Student: The target is a Rossmann-fold NAD(P)-binding protein from Rhynchospora pubera, possibly just one domain.

Its sequence: MQIPWEERYAFMTKTHIETYELVEECLKINYFGMKYLTEALLPLLESSDSGRVVNISSNAGRLRFLNNEGLVKELDDINNLTLEKLDDLVKSYLKSFKEGALEENGWKLPGGFGTYKASKIFVNAYTRIAAKMYPNLYINCVQPGHTQTEGSSCTGSQTVEEAAKSPVMLALDDSGRTGLFYDRTEITAYY

The starting 63-residue minibinder: MYSLKQVIAPYEEEDGSSVIVLVFEFQDDDGNLQIQIIVLKNNDPELIEKILEKAEEVVKKLN

Predicted starting complex, target first:
Amino acid sequence: MQIPWEERYAFMTKTHIETYELVEECLKINYFGMKYLTEALLPLLESSDSGRVVNISSNAGRLRFLNNEGLVKELDDINNLTLEKLDDLVKSYLKSFKEGALEENGWKLPGGFGTYKASKIFVNAYTRIAAKMYPNLYINCVQPGHTQTEGSSCTGSQTVEEAAKSPVMLALDDSGRTGLFYDRTEITAYY
Amino acid sequence: MYSLKQVIAPYEEEDGSSVIVLVFEFQDDDGNLQIQIIVLKNNDPELIEKILEKAEEVVKKLN
């Protein structure tokens, strides 16, 4: 017997418990997978005339949802943020979670799904740094719409191929734009 | 366990140039899903094969 959608959603939000293993998996998939693939492919991407990369992100990754002005400033300071510093911030999040000190250590992401939000903050930061570091590539991120973006699920109303249609059209754009965050088709703020 | 799926589609831009669109999907058994889209102005099968080999190495690194 299938649980109705409204009941299933309420159950998920009420009973969502982040364990360290789940937090680590979220970061490995949402952040490290994207990072490692980009970096593994870098020589091949740069050998192409105009390699283009679009990372799927979320509005949940906007810095406005991180209630810590110091961390926001650090993550938004792209001129001084390096990939090494970003990796250290990701490790700091993991350590803070393991110690039960996320909020004490400044990771203030209210409203549940804190690690998902953090992972998308990191995707956005990586996109900005990578675009600056690889000026021959066009590297952007996009919030693809309101279909199944919470917790990333294949059980939603769309397949991966269907969910990628709008971002694929953005990836095909040859305007030379790089380091930008899109809400579907519209350029929007990282904050 | 982490897995990677990909869709590879040739595409022709309005100026007649050929591109390859690769849609990479990282996922696990707990509902995490990340998608990365890569576009290259290239249709070389050897380049595509090298890309897929590198992507498989990333999956091994994650696991």

What is the site like?

Tutor: The target offers a helical face around Ile29 to Leu45, a strand from Arg52 to Ile56, and a nonpolar patch around Val168 and Leu172. The binder's third strand pairs with that strand, while its helix covers the helical face. All structures and binding outcomes here are predictions from modeled complexes, not measurements.

Student: What do the binder swaps Q27R, V39P and K41H do?

Tutor: Predicted binding is essentially unchanged. Proline, lacking an amide hydrogen, loses Val39's backbone pairing with target Arg52. His41 trades a hydrogen bond to target Ser48 for one to Asp49, perhaps compensating. Position 27 stays peripheral.

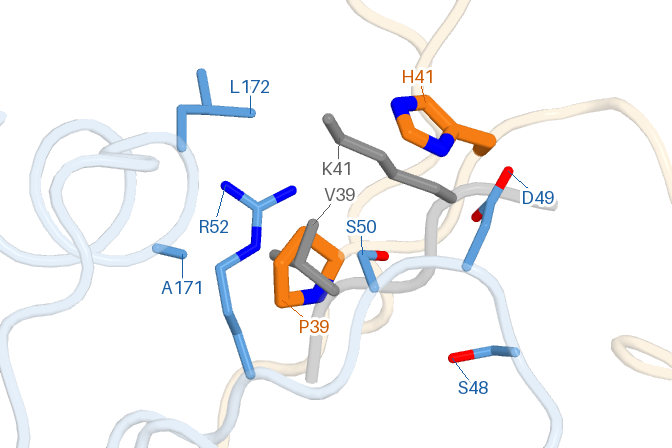
V39P and K41H near target Asp49 and Arg52, with old side chains gray, new ones orange and target residues blue. Each close-up shows one of several predicted models, with close polar atoms joined by dashes; the description keeps to bonds found in a majority of the models.

Student: And L33M, Q34R and K41S?

Tutor: Predicted affinity falls sharply, and the binder shifts. Gln34 hydrogen-bonds to the backbone of target Asn30 and Ile56, whereas the longer arginine only touches Ile29. That is a plausible cause, though Met33 also loses a faint contact and Ser41 bonds to target Ser50 instead of Ser48.

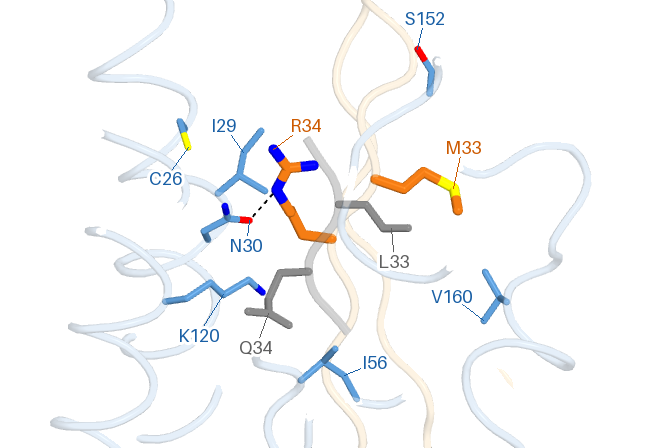
Q34R and L33M with target Ile29, Asn30 and Ile56.

Student: What about L40P alone?

Tutor: It ranks higher and becomes the running best. In the loop after the third strand, Pro40 keeps leucine's contact with target Leu45 and adds a backbone hydrogen bond to Ser48. Its ring may hold the loop in a suitable shape.

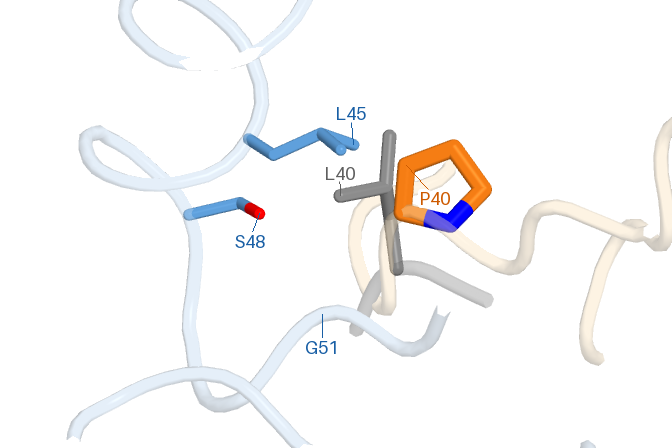
L40P with target Leu45 and Ser48.

Student: How do F26Y, I35L and Q36L fare?

Tutor: Predicted binding is reduced. On the binder's strands, Tyr26 loses phenylalanine's contact with target Leu37, and Leu35 no longer pairs with Ile56. Leu36 cannot make glutamine's hydrogen bonds to target Met34, Thr38 and Asn55. Any of these could contribute.

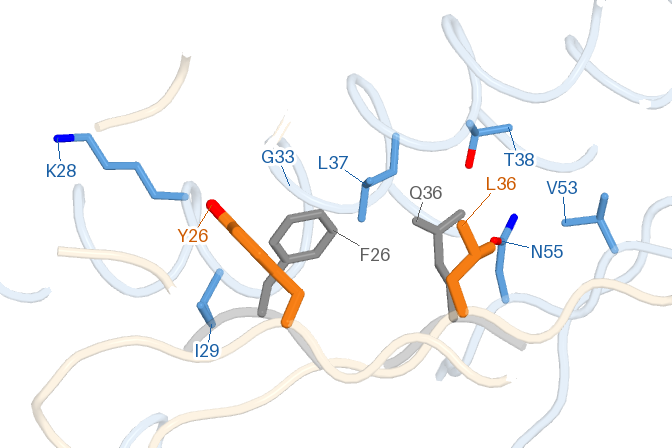
Q36L and F26Y with target Leu37, Thr38 and Asn55.

Student: And Y2L, Y11V and Q34I?

Tutor: This variant ranks lower. Ile34 gains nonpolar contacts but gives up hydrogen bonds to target Ile56 and Lys120, suggesting that packing is a poor substitute here. However, the smaller Leu2 also loses target Glu25 and Lys28, and Val11 loses Val168.

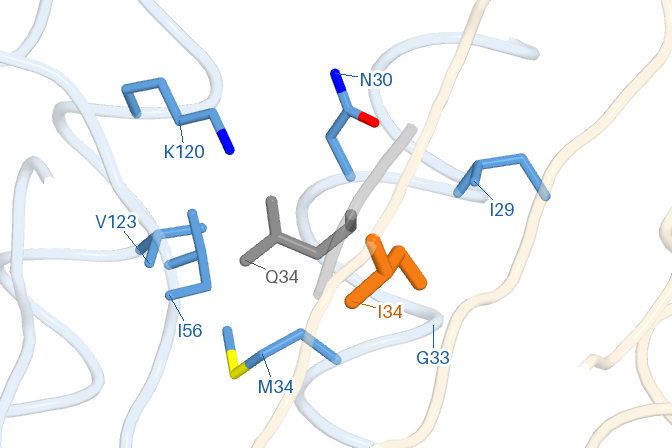
Q34I with target Asn30, Ile56 and Lys120.

Student: What of L33I, I35L and Q36L?

Tutor: It is a far poorer predicted binder. Ile33 remains marginal and Leu35 keeps its pairing with target Ile56. The clearest loss is Gln36's hydrogen bonding, replaced by leucine resting against target Leu37.

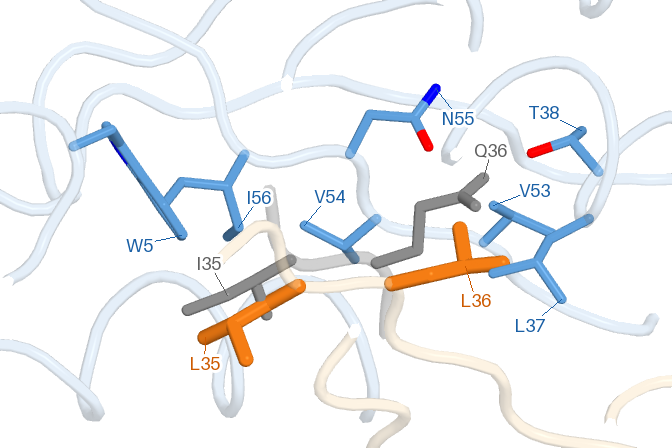
Q36L and I35L with target Thr38, Asn55 and Ile56.

Student: What does I35S do by itself?

Tutor: It is predicted to be harmless. Serine preserves both the backbone pairing and the contact with target Ile56, so a large nonpolar side chain seems unnecessary. The running best keeps isoleucine.

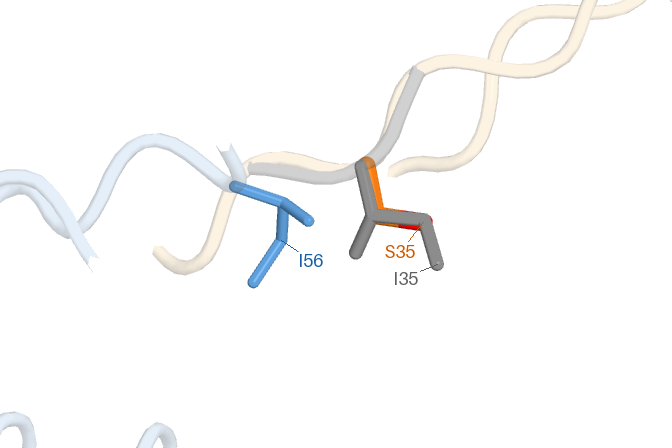
I35S with target Ile56.

Student: And D28E, D30T and L62N?

Tutor: The ranking barely moves. Thr30 removes one negative charge near target Glu25, but Glu28 retains the other. At the helix end, Asn62 still touches target Tyr36 and adds a backbone hydrogen bond to Lys28, without net predicted benefit.

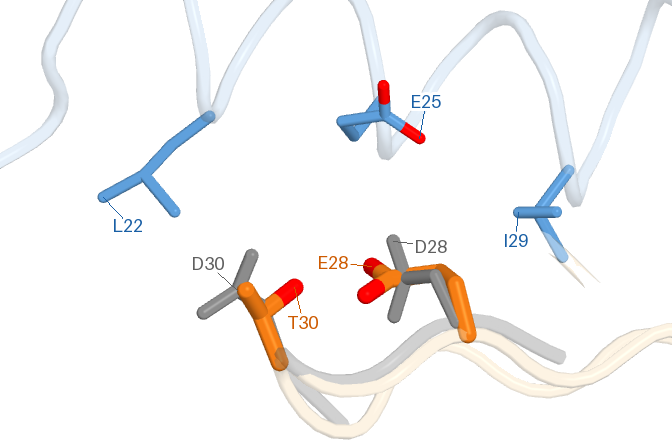
D28E and D30T with target Leu22, Glu25 and Ile29.

Student: How about Y11V, Q36L and K41G?

Tutor: Predicted affinity holds about steady. Val11 loses target Val168, and Gly41 sheds both a salt bridge to Asp174 and a repulsion from Arg52. Leu36 again forfeits its hydrogen bonds, so that loss can be tolerated, though the contacts don't show why.

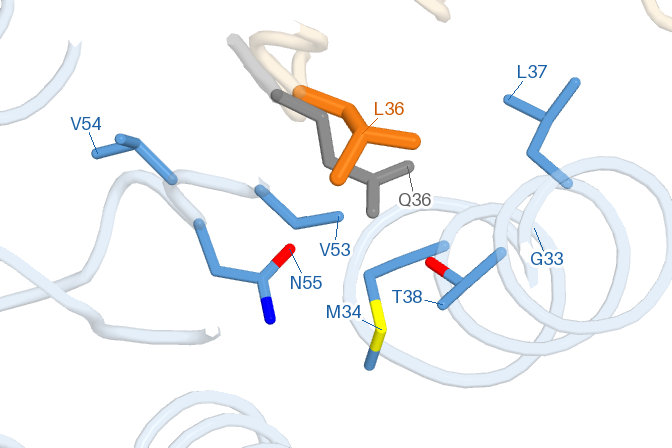
Q36L with target Met34, Thr38 and Asn55.

Student: What happens with V7S, I38D and K54W?

Tutor: Predicted binding is greatly reduced, and the complex cannot be modeled reliably. Ile38 lies against target Leu37 and Leu45, where burying aspartate's charge would probably be costly. Bulky Trp54 might also crowd target Leu41, and Ser7, replacing a valine off the interface, could affect folding.

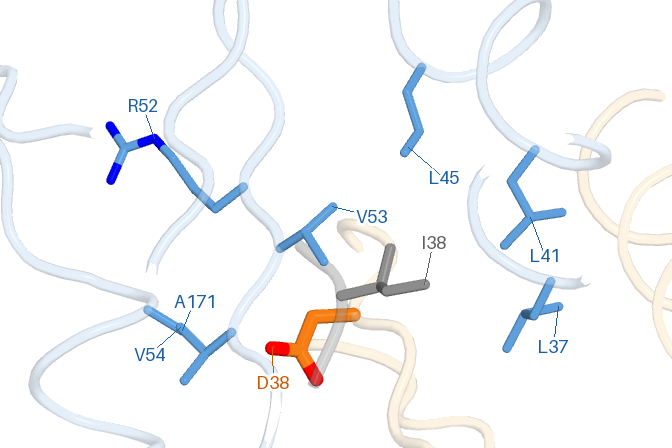
I38D laid onto the earlier design's pose, with target Leu37, Leu41 and Leu45.

Student: And K54R alone?

Tutor: It ranks about level. From the binder's helix, arginine keeps lysine's contact with target Leu41, reaches Leu44 and hydrogen-bonds to the backbone of Ala40. Either long, basic side chain appears adequate, and lysine stays.

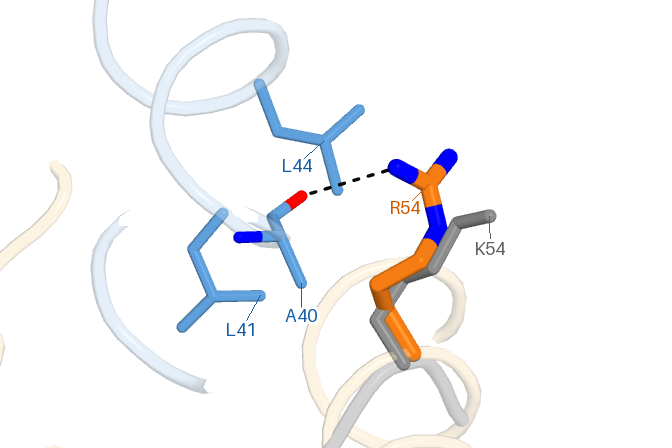
K54R with target Ala40, Leu41 and Leu44.

Student: What about I35G, I37K and I51M?

Tutor: This variant ranks much lower, with the binder displaced. Backbone pairing survives, but Gly35 loses its packing on target Ile56 and may loosen the strand. Lys37 brings charge to nonpolar target Pro167 and Val168, another possible cost. Met51 keeps its contacts and adds target Leu45.

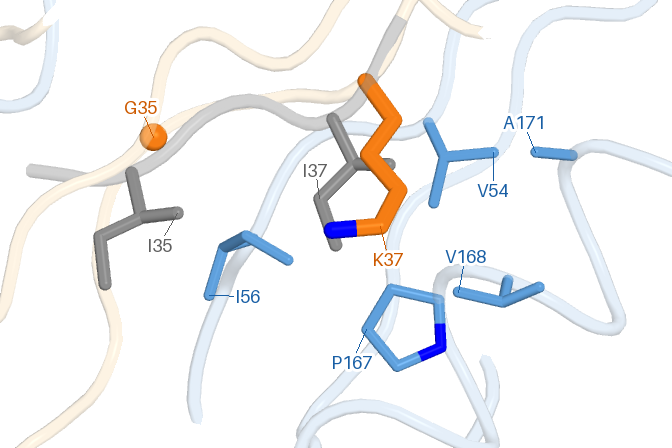
I37K and I35G with target Ile56, Pro167 and Val168.

Student: And Y2L, K5R and V39N?

Tutor: Predicted affinity rises, making this the running best. Asn39 keeps valine's pairing with target Arg52 and adds a hydrogen bond to the backbone of Ala171. Leu2 still touches target Lys28 and Ile29, while position 5 stays off the interface. The new bond may explain the gain, but no variant isolates it.

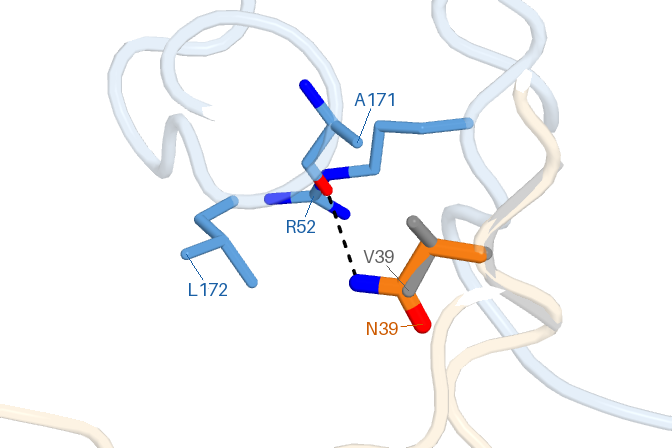
V39N with target Arg52, Ala171 and Leu172.

Student: How do Y11V, V21L and K61R compare?

Tutor: Predicted binding is much the same. Val11 withdraws from target Val168 as the larger Leu21 reaches it, possibly an even exchange. Arg61 only grazes target Tyr36.

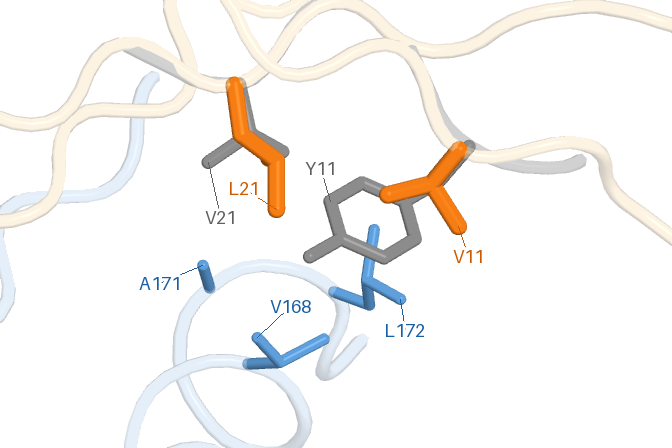
V21L and Y11V with target Val168, Ala171 and Leu172.

Student: And I35L, Q36L and N39I?

Tutor: Predicted affinity drops steeply. Leu35 still pairs with target Ile56, but Leu36 loses glutamine's hydrogen bonds and Ile39 loses the one to target Ala171. Every variant combining Leu35 and Leu36 ranks lower, perhaps because leucine at 35 makes the strand less forgiving.

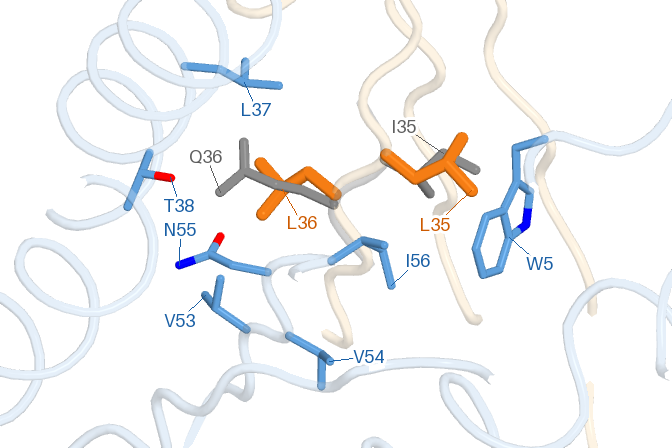
Q36L and I35L with target Thr38, Asn55 and Ile56.

Student: What does L33I do alone?

Tutor: The ranking is effectively unchanged. Both side chains merely brush target Ile29 and Asn30, so this swap probably contributes little to the earlier drop with I35L and Q36L.

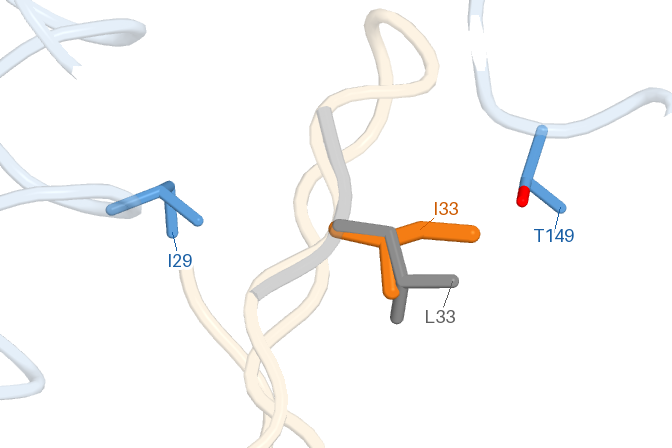
L33I with target Ile29 and Thr149.

Student: And L33I with Q34T and N39I?

Tutor: That makes a poorer predicted binder. Thr34 touches target Ile29 and Asn30 but seems too short for glutamine's hydrogen bonds, and Ile39 trades the Ala171 bond for more packing. Ile33 now meets target Arg8, but its neutrality alone points toward the other swaps.

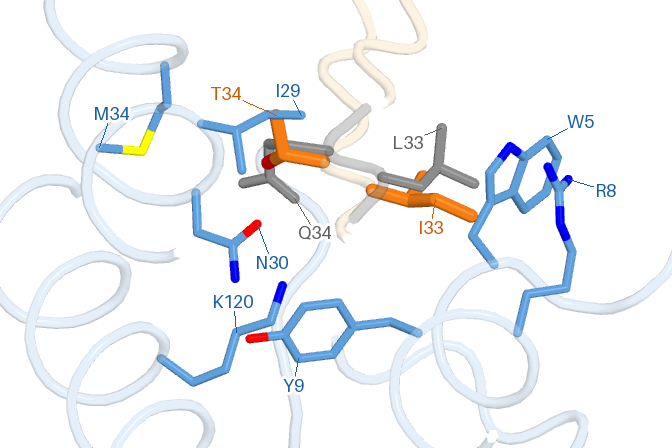
Q34T and L33I with target Arg8, Asn30 and Lys120.

Student: Which design is best overall?

Tutor: The one carrying Y2L, K5R, V39N and L40P, which ranks far above the start and has a confidently predicted interface.

Its sequence: MLSLRQVIAPYEEEDGSSVIVLVFEFQDDDGNLQIQIINPKNNDPELIEKILEKAEEVVKKLN

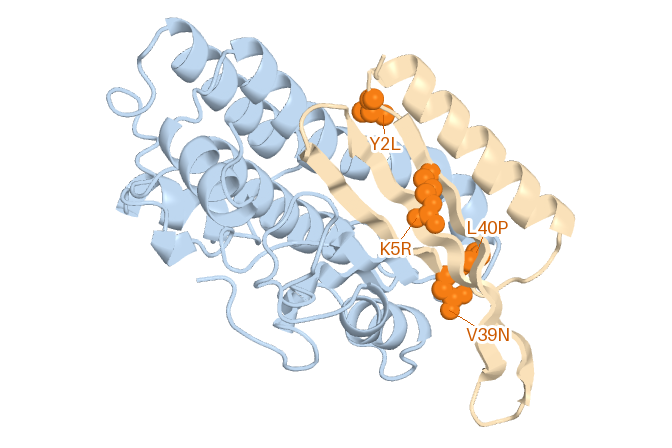
The final complex, with the target pale blue, the binder pale orange and side chains that differ from the start as orange spheres.

Student: So what does this target want?

Tutor: The predictions favor a strand that pairs with target Arg52, Val54 and Ile56 through binder positions 39, 37 and 35. They favor Gln34, since every variant replacing it ranks lower, and less firmly Gln36, both supplying hydrogen bonds. Asn39, bonding to target Ala171, and Pro40 in the following loop complete the preferred arrangement. Nonpolar Ile37 and Ile38 suit the target's Pro167 and Leu45, while binder Phe24, Phe26, Ile51 and Val58 cover the helical face, although these are not tested singly.

Avoid charge at 37 or 38, glycine at 35, and leucine at both 35 and 36, bearing in mind that this evidence comes from combined swaps. Extra contacts around binder positions 21, 54 and 62 bring no clear predicted gain.